User: The target is the archaeal large ribosomal subunit protein uL29, possibly just one domain of it.

Target sequence: MAQLKSEQIRKMSKEERNEQLKQLHETLLRQRASVAMGGAPSNPGLIKSVRQQIARILTINRMEDIKK

Starting minibinder, 86 residues: SARAARERILESMKRTIRRLAPLAPSSPRLRELVDILTRIVEAQEKALAGEEVEEEDEDYAFFDIDTLRDILKRFREIGARIAASQ

Structure prediction before any mutation:
């Protein structure tokens, strides 16, 4: 999963950003479910990358909402 | 160095917070904006010092330099707009 830069995220519509959030949360849920079921080991690099992207998008959403 | 660049950005963020914080009591939007930046700075400084970061702020500690620069730039733009509308 390629990381989007902060500027690219800001250029997206709020709807597009929320779709990205949905996909990122689903990825995180799948990773956690796989570990819990005794399947593949945790992939900490993927989890960290996904969490970074989620935090970046949430922060941008908050700031753009405040601007209004 | 990367550490020095990060520290300079954090100092810039702190200066911006000090400038805007006196206006925050009169503006809930500005208060929220200052709070976001303050939490980012605190998480980043704790991480640099090797201190434990609060669970709710762990993701802020992982922001890279480019993200920090973009957030600071945007913070200044939004803060100025809110202040001008006061």
């Amino acid at each position: 999963m390629a990381q989007l830069k902060s500027e690219q995220i800001r250029k997206m519509s709020k709807e597009e950003r929320n779709e990205q959030l949905k996909q990122l949360h689903e990825t995180l849920l799948r990773q956690r479910a796989s570990v819990a079921m005794g399947g593949a080991p945790s992939n900490p690099g993927l989890i960290k990358s996904v969490r970074q992207q989620i935090a970046r998008i949430l922060t941008i959403n908050r700031m753009e909402d405040i601007k209004k | 160095s990367a550490r020095a660049a990060r520290e300079r950005i954090l100092e810039s963020m702190k200066r911006t917070i000090r400038r805007l914080a006196p206006l925050a009591p009169s503006s809930p939007r500005l208060r929220e904006l200052v709070d976001i930046l303050t939490r980012i700075v605190e998480a980043q400084e704790k991480a640099l010092a090797g201190e434990e970061v609060e669970e709710e702020d762990e993701d802020y500690a992982f922001f890279d330099i480019d993200t920090l620069r973009d957030i600071l730039k945007r913070f200044r733009e939004i803060g100025a707009r809110i202040a001008a509308s006061q």

What is the site like?

Advisor: It is a mostly helical surface. The target's positively charged Arg10, Arg51, Arg56, Arg62 and Lys67 accompany the nonpolar Ala55, Met63 and Ile66. The binder meets them with its second, third and fourth helices and a loop. All structures and binding effects here are computed rather than measured, so they may be mistaken. Each design is compared with the template, meaning the best design so far.

User: What does Ile78Asp do to the starting design?

Advisor: Computed binding goes down. Ile78, in the binder's fourth helix, rests against the target's Met63 and Lys67. With aspartate, the binder cannot be placed reliably, so there are no new contacts to explain the loss. The starting design remains the template.

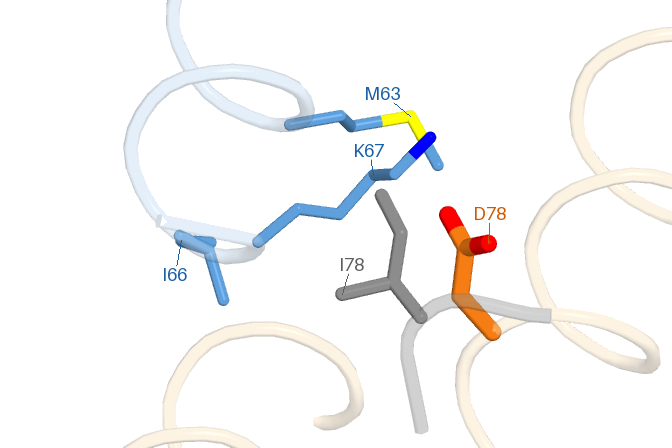
Ile78Asp beside target Met63, Ile66 and Lys67, with the old side chain gray, the new one orange and target residues blue. Here and below, any dashes link polar atoms that lie close in one sampled model; the text follows the consensus of the predictions, so the two can differ.

User: And Phe63Leu?

Advisor: It is predicted to be helpful. In the binder's loop, phenylalanine touches target Ala55 and Arg56, while leucine keeps only Ala55. Elsewhere, binder Tyr60 gains a hydrogen bond to target Arg62, and binder Phe62 and Ile71 meet target Arg51 and Thr59 respectively, though some other contacts fade. The smaller side chain may let its neighbors settle more favorably. This design becomes the template.

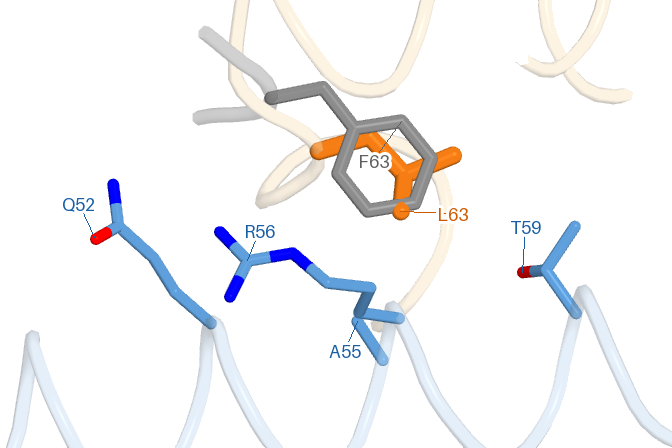
Phe63Leu with target Gln52, Ala55, Arg56 and Thr59.

User: What about the same substitution next door, Phe62Leu?

Advisor: Computed binding is about unchanged. Phe62, in the binder's third helix, lies against target Arg51 and Gln52. Leucine still touches Arg51 and makes a backbone hydrogen bond to Gln52, which suggests the aromatic ring is dispensable. The template keeps phenylalanine.

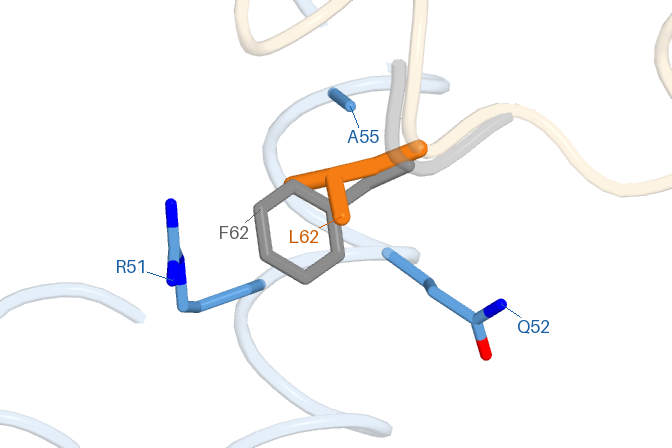
Phe62Leu beside target Arg51, Gln52 and Ala55.

User: How does Glu58Gly fare?

Advisor: It brings a predicted loss. Glu58, in the binder's third helix, forms a salt bridge with target Arg51, which glycine hardly reaches. Losing the charge pair is a likely cause, and glycine's flexibility may also loosen the helix. Glutamate stays.

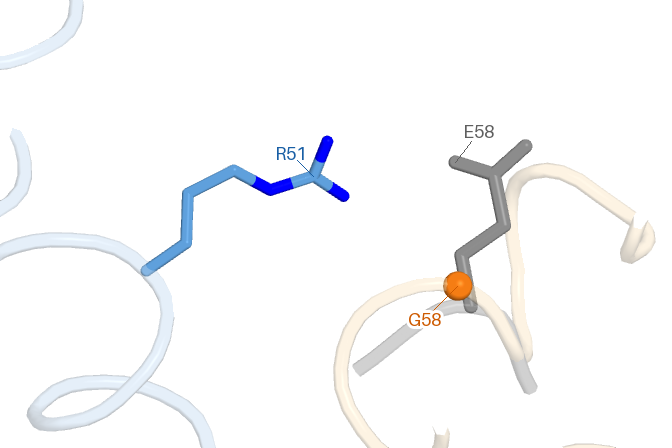
Glu58Gly with target Arg51.

User: What happens with the charge reversal Arg74Asp?

Advisor: It is predicted to be harmless, with no gain. In the binder's fourth helix, arginine pairs with target Glu64 but sits near the target's positive Arg10 and Lys67. Aspartate instead pairs with Lys67, sits near the negative Glu64 and touches target Met63. One mix of attraction and repulsion seems to replace another. The template retains arginine.

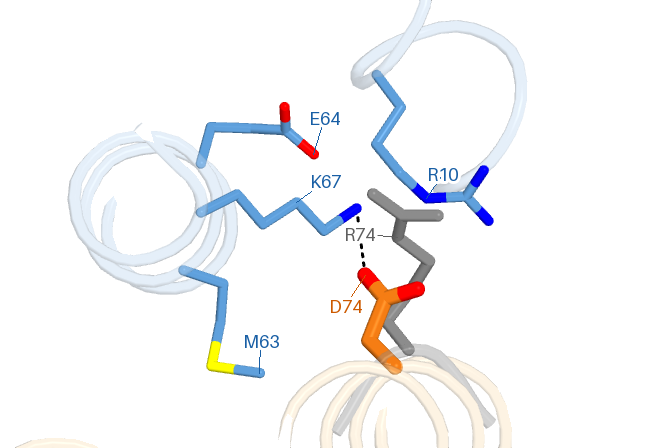
Arg74Asp among target Arg10, Met63, Glu64 and Lys67.

User: And Asp59Tyr?

Advisor: Computed binding holds level. Asp59, in the binder's third helix, makes a salt bridge with target Arg51 and touches target Ala55. Tyrosine gives up the bridge and lies across the target's Ile54, Ala55 and Leu58. The added nonpolar contact may offset the lost charge pair. The substitution is not carried forward.

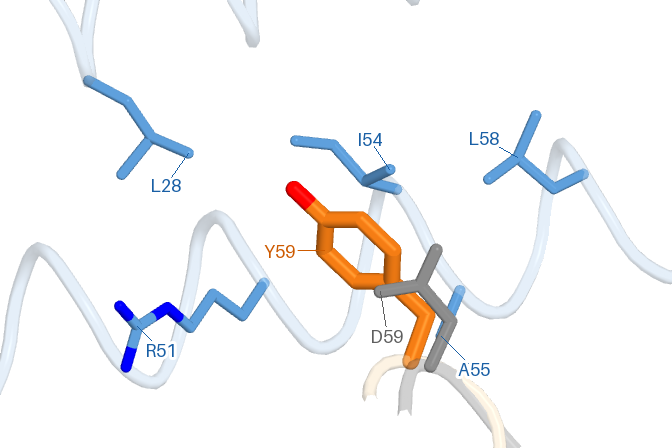
Asp59Tyr with target Leu28, Arg51, Ile54, Ala55 and Leu58.

User: What does Tyr60Leu do?

Advisor: It is predicted to be harmful. From the binder's third helix, tyrosine leans on target Thr59 and hydrogen-bonds to target Arg62. The leucine design yields no dependable arrangement of the complex, but a shorter side chain lacking the hydroxyl presumably cannot fill that role. Tyrosine stays.

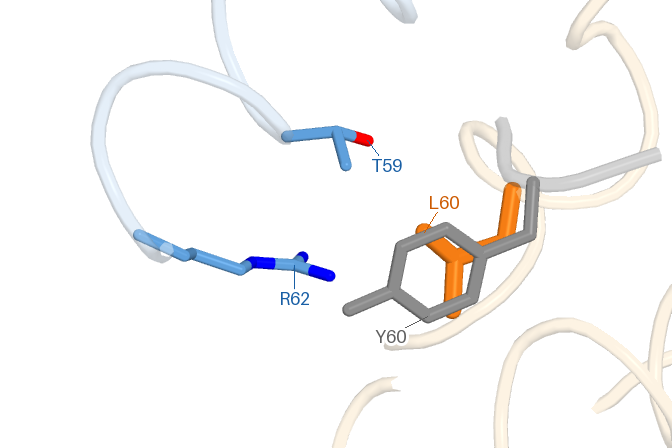
Tyr60Leu beside target Thr59 and Arg62.

User: How about Asp64Tyr?

Advisor: The predicted loss is large. Asp64, in the binder's loop, forms a salt bridge with target Arg56. Tyrosine removes the charge and adds bulk, and either could matter, since the binder's placement becomes too uncertain to tell. The template is unchanged.

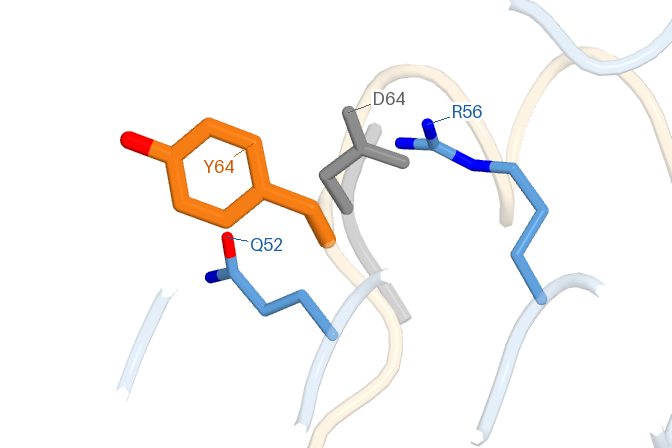
Asp64Tyr with target Gln52 and Arg56.

User: And Ile36Asp?

Advisor: Computed binding goes down sharply. Ile36, in the binder's second helix, rests against target Arg62, and the aspartate design has no trustworthy bound position. An acid might seem a natural partner for arginine, but arginine also has a hydrocarbon stem, and this position probably needs nonpolar contact. Aspartate also tends to destabilize helices. The substitution is dropped.

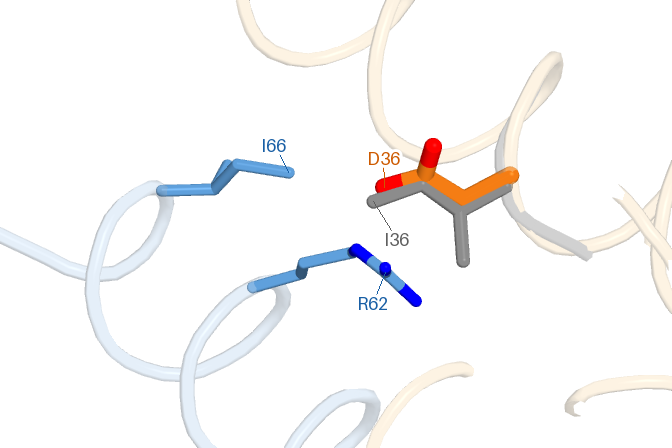
Ile36Asp laid onto the template's pose, with target Arg62 and Ile66.

User: What comes of Ile78Leu?

Advisor: It is predicted to be neutral. Leucine keeps isoleucine's contact with target Lys67 but loses the one with target Met63, while binder Arg29 picks up target Ile66. Touching Met63 from this position therefore seems optional. The template stays as it is.

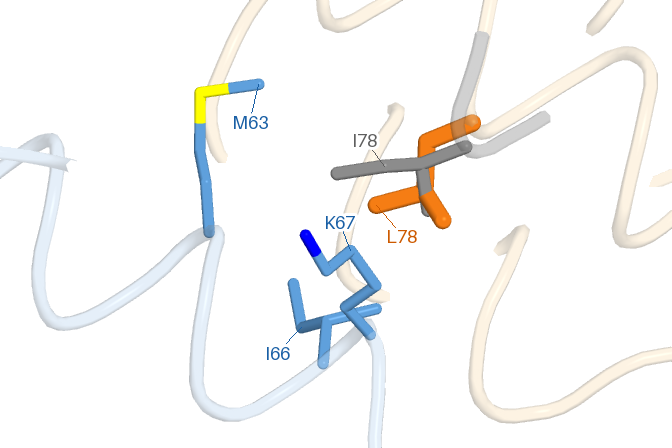
Ile78Leu beside target Met63, Ile66 and Lys67.

User: And Glu32Asp?

Advisor: Computed binding stays about the same. Glu32, in the binder's second helix, touches target Ile66, and aspartate preserves both the contact and the charge. The extra length appears to matter little. Glutamate is retained.

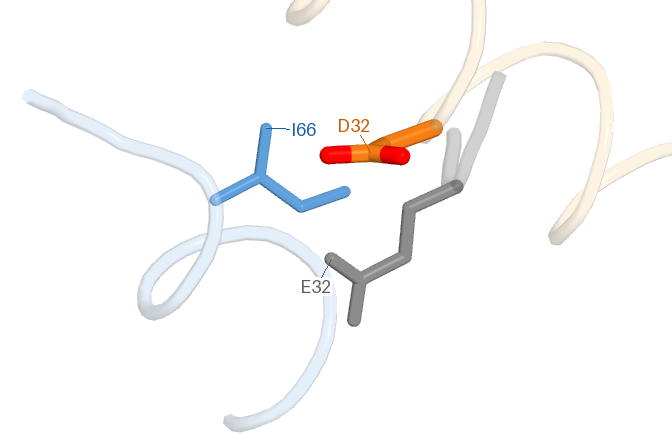
Glu32Asp with target Ile66.

User: What about a nonpolar residue there, Glu32Leu?

Advisor: There is no predicted gain or loss. Leucine makes no lasting contact with target Ile66 or its neighbors, while binder Leu63 gains one with target Thr59. Together, the two substitutions suggest that binder position 32 contributes little. Neither enters the template.

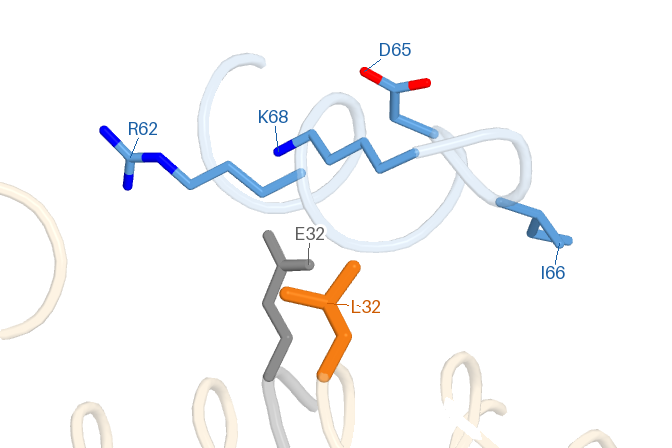
Glu32Leu with target Arg62, Asp65, Ile66 and Lys68.

User: How does Arg74Ala turn out?

Advisor: Computed binding goes down. Alanine escapes the like charges of target Arg10 and Lys67, but loses the contact with Arg10 and the salt bridge to target Glu64, and only grazes target Met63. Since aspartate is tolerated, the position may need a side chain that finds a charged partner of either sign. Arginine stays.

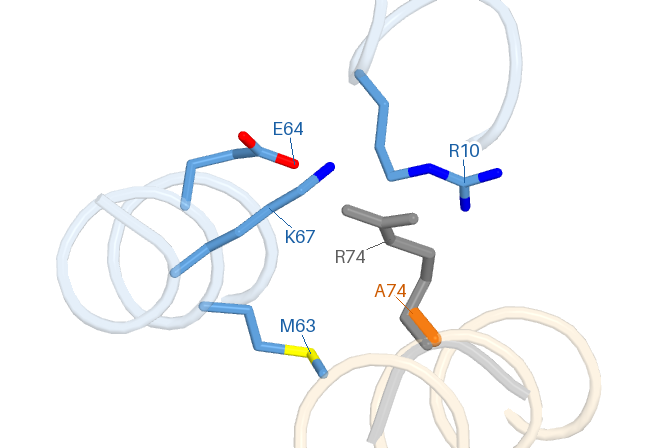
Arg74Ala among target Arg10, Met63, Glu64 and Lys67.

User: What does Ile78Asp do on the current template?

Advisor: Here it gives a predicted gain. Aspartate loses target Met63 but stays against target Lys67, and binder Arg29 gains contact with target Ile66. Binder Phe62 leaves target Gln52, and binder Asp70 loses its hydrogen bond to target Ser6. An acid near lysine could be favorable, yet the same substitution is predicted to harm the starting design. The two backgrounds differ only by Phe63Leu, and the contacts do not explain the reversal. This design becomes the template.

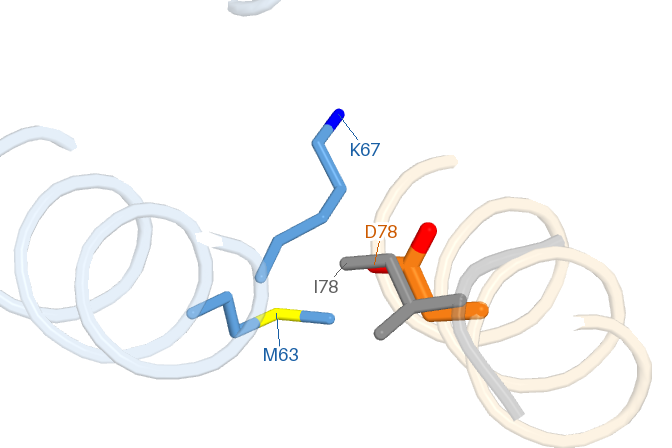
Ile78Asp beside target Met63 and Lys67.

User: And Tyr60Met?

Advisor: This one is a predicted loss. Methionine still touches target Arg62, but lacks tyrosine's hydrogen bond to it and the contact with target Thr59. Binder Arg39 also comes near the like charge of Arg62. As with leucine, the missing ring or hydroxyl may be responsible. The template keeps tyrosine.

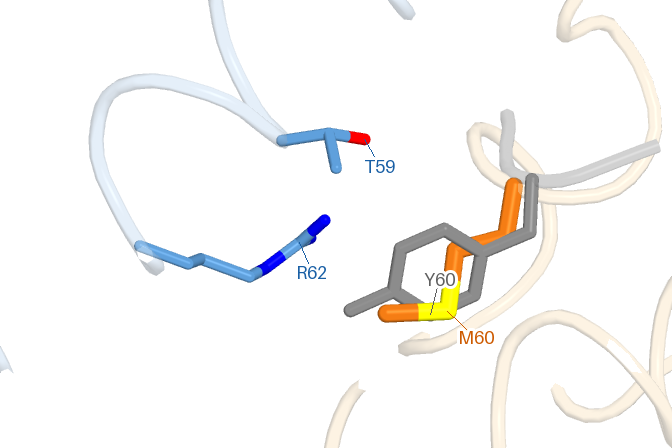
Tyr60Met with target Thr59 and Arg62.

User: What about Ile36Leu?

Advisor: Computed binding goes up. In this template isoleucine touches target Arg62 and Ile66, whereas leucine touches only Arg62. Binder Arg29 and Tyr60 lose some packing too, so the contacts do not account for the gain. Unlike aspartate, leucine keeps the position nonpolar, and it may suit the helix better than the beta-branched isoleucine. It joins the template.

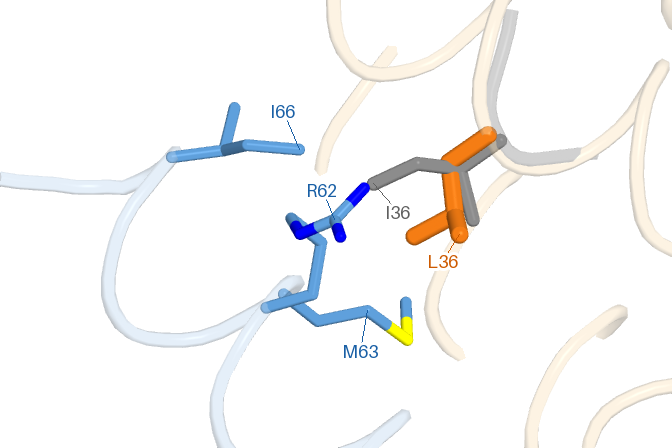
Ile36Leu beside target Arg62, Met63 and Ile66.

User: How does Asp70Gln do?

Advisor: It is predicted to be harmful. Asp70, in the binder's fourth helix, touches target Ser6 and forms a salt bridge with target Arg10. Neutral glutamine keeps only Ser6, and binder Arg74 comes near the target's Met63 and like-charged Lys67. The lost bridge is the likeliest cause. Aspartate stays.

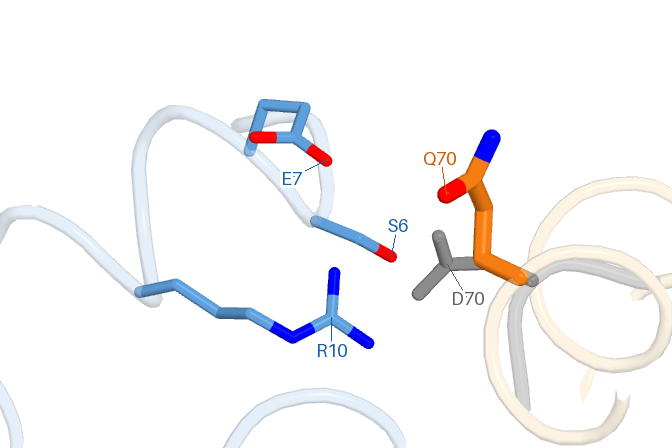
Asp70Gln with target Ser6, Glu7 and Arg10.

User: And Leu37Phe?

Advisor: Computed binding goes up by a wide margin. Leu37, in the binder's second helix, has no consistent contact with the target, but phenylalanine reaches target Met63. Aromatic rings sit well against methionine's flexible, sulfur-containing side chain, and this one probably fills space that leucine leaves open. The template takes on Phe37.

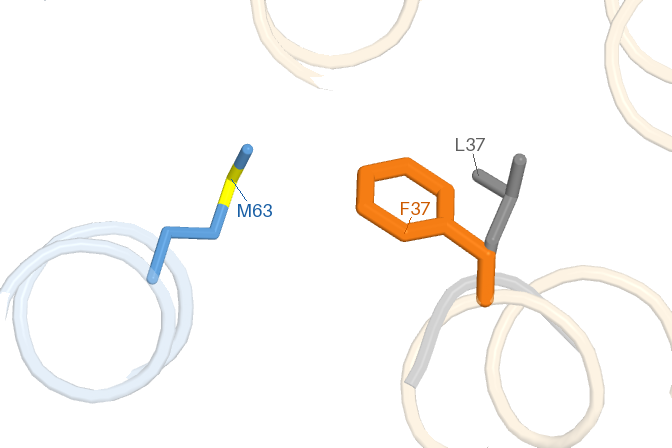
Leu37Phe with target Met63.

User: With that in place, what does Asp70Gln do?

Advisor: It again brings a predicted loss. The salt bridge to target Arg10 disappears, and glutamine merely brushes the target's Ser6, Glu7 and Arg10. The same result on two templates supports a role for the negative charge, and aspartate is kept.

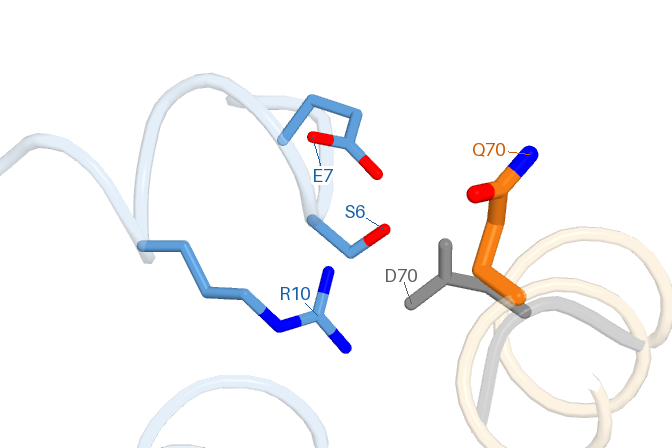
Asp70Gln beside target Ser6, Glu7 and Arg10.

User: Which design is best overall?

Advisor: The one carrying Ile36Leu + Leu37Phe + Phe63Leu + Ile78Asp. It shows a large predicted gain over the start, and its interface is modelled with confidence.

Its sequence: SARAARERILESMKRTIRRLAPLAPSSPRLRELVDLFTRIVEAQEKALAGEEVEEEDEDYAFLDIDTLRDILKRFREDGARIAASQ

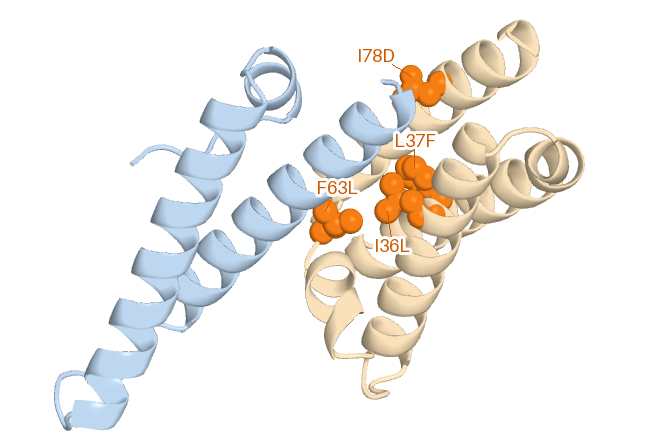
The whole final complex, with the target pale blue, the binder pale orange and Ile36Leu + Leu37Phe + Phe63Leu + Ile78Asp as orange spheres.

User: So what does this target want from a binder?

Advisor: The predictions favor acidic side chains paired with the target's arginines: binder Glu58 with Arg51, Asp64 with Arg56, and Asp70 with Arg10. They also favor well-fitted nonpolar contacts, with binder Phe37 on target Met63, binder Leu36 on target Arg62, and binder Leu63 on target Ala55. The preferred size depends on the place, since phenylalanine beats leucine at binder position 37 and the reverse holds at 63.

At binder position 60 they prefer tyrosine to leucine or methionine, although it is not among the final design's modelled contacts. Position 74 accepts arginine or aspartate, positions 32, 59 and 62 tolerate the substitutions tried, and aspartate at 78 is favored only in the background containing Leu63.

They argue against removing the acids at binder positions 58, 64 and 70, trimming 74 to alanine, or putting aspartate at 36. A nearby target arginine does not always call for an acid, because what suits it seems to depend on whether the binder pairs with its charge or lies along its side.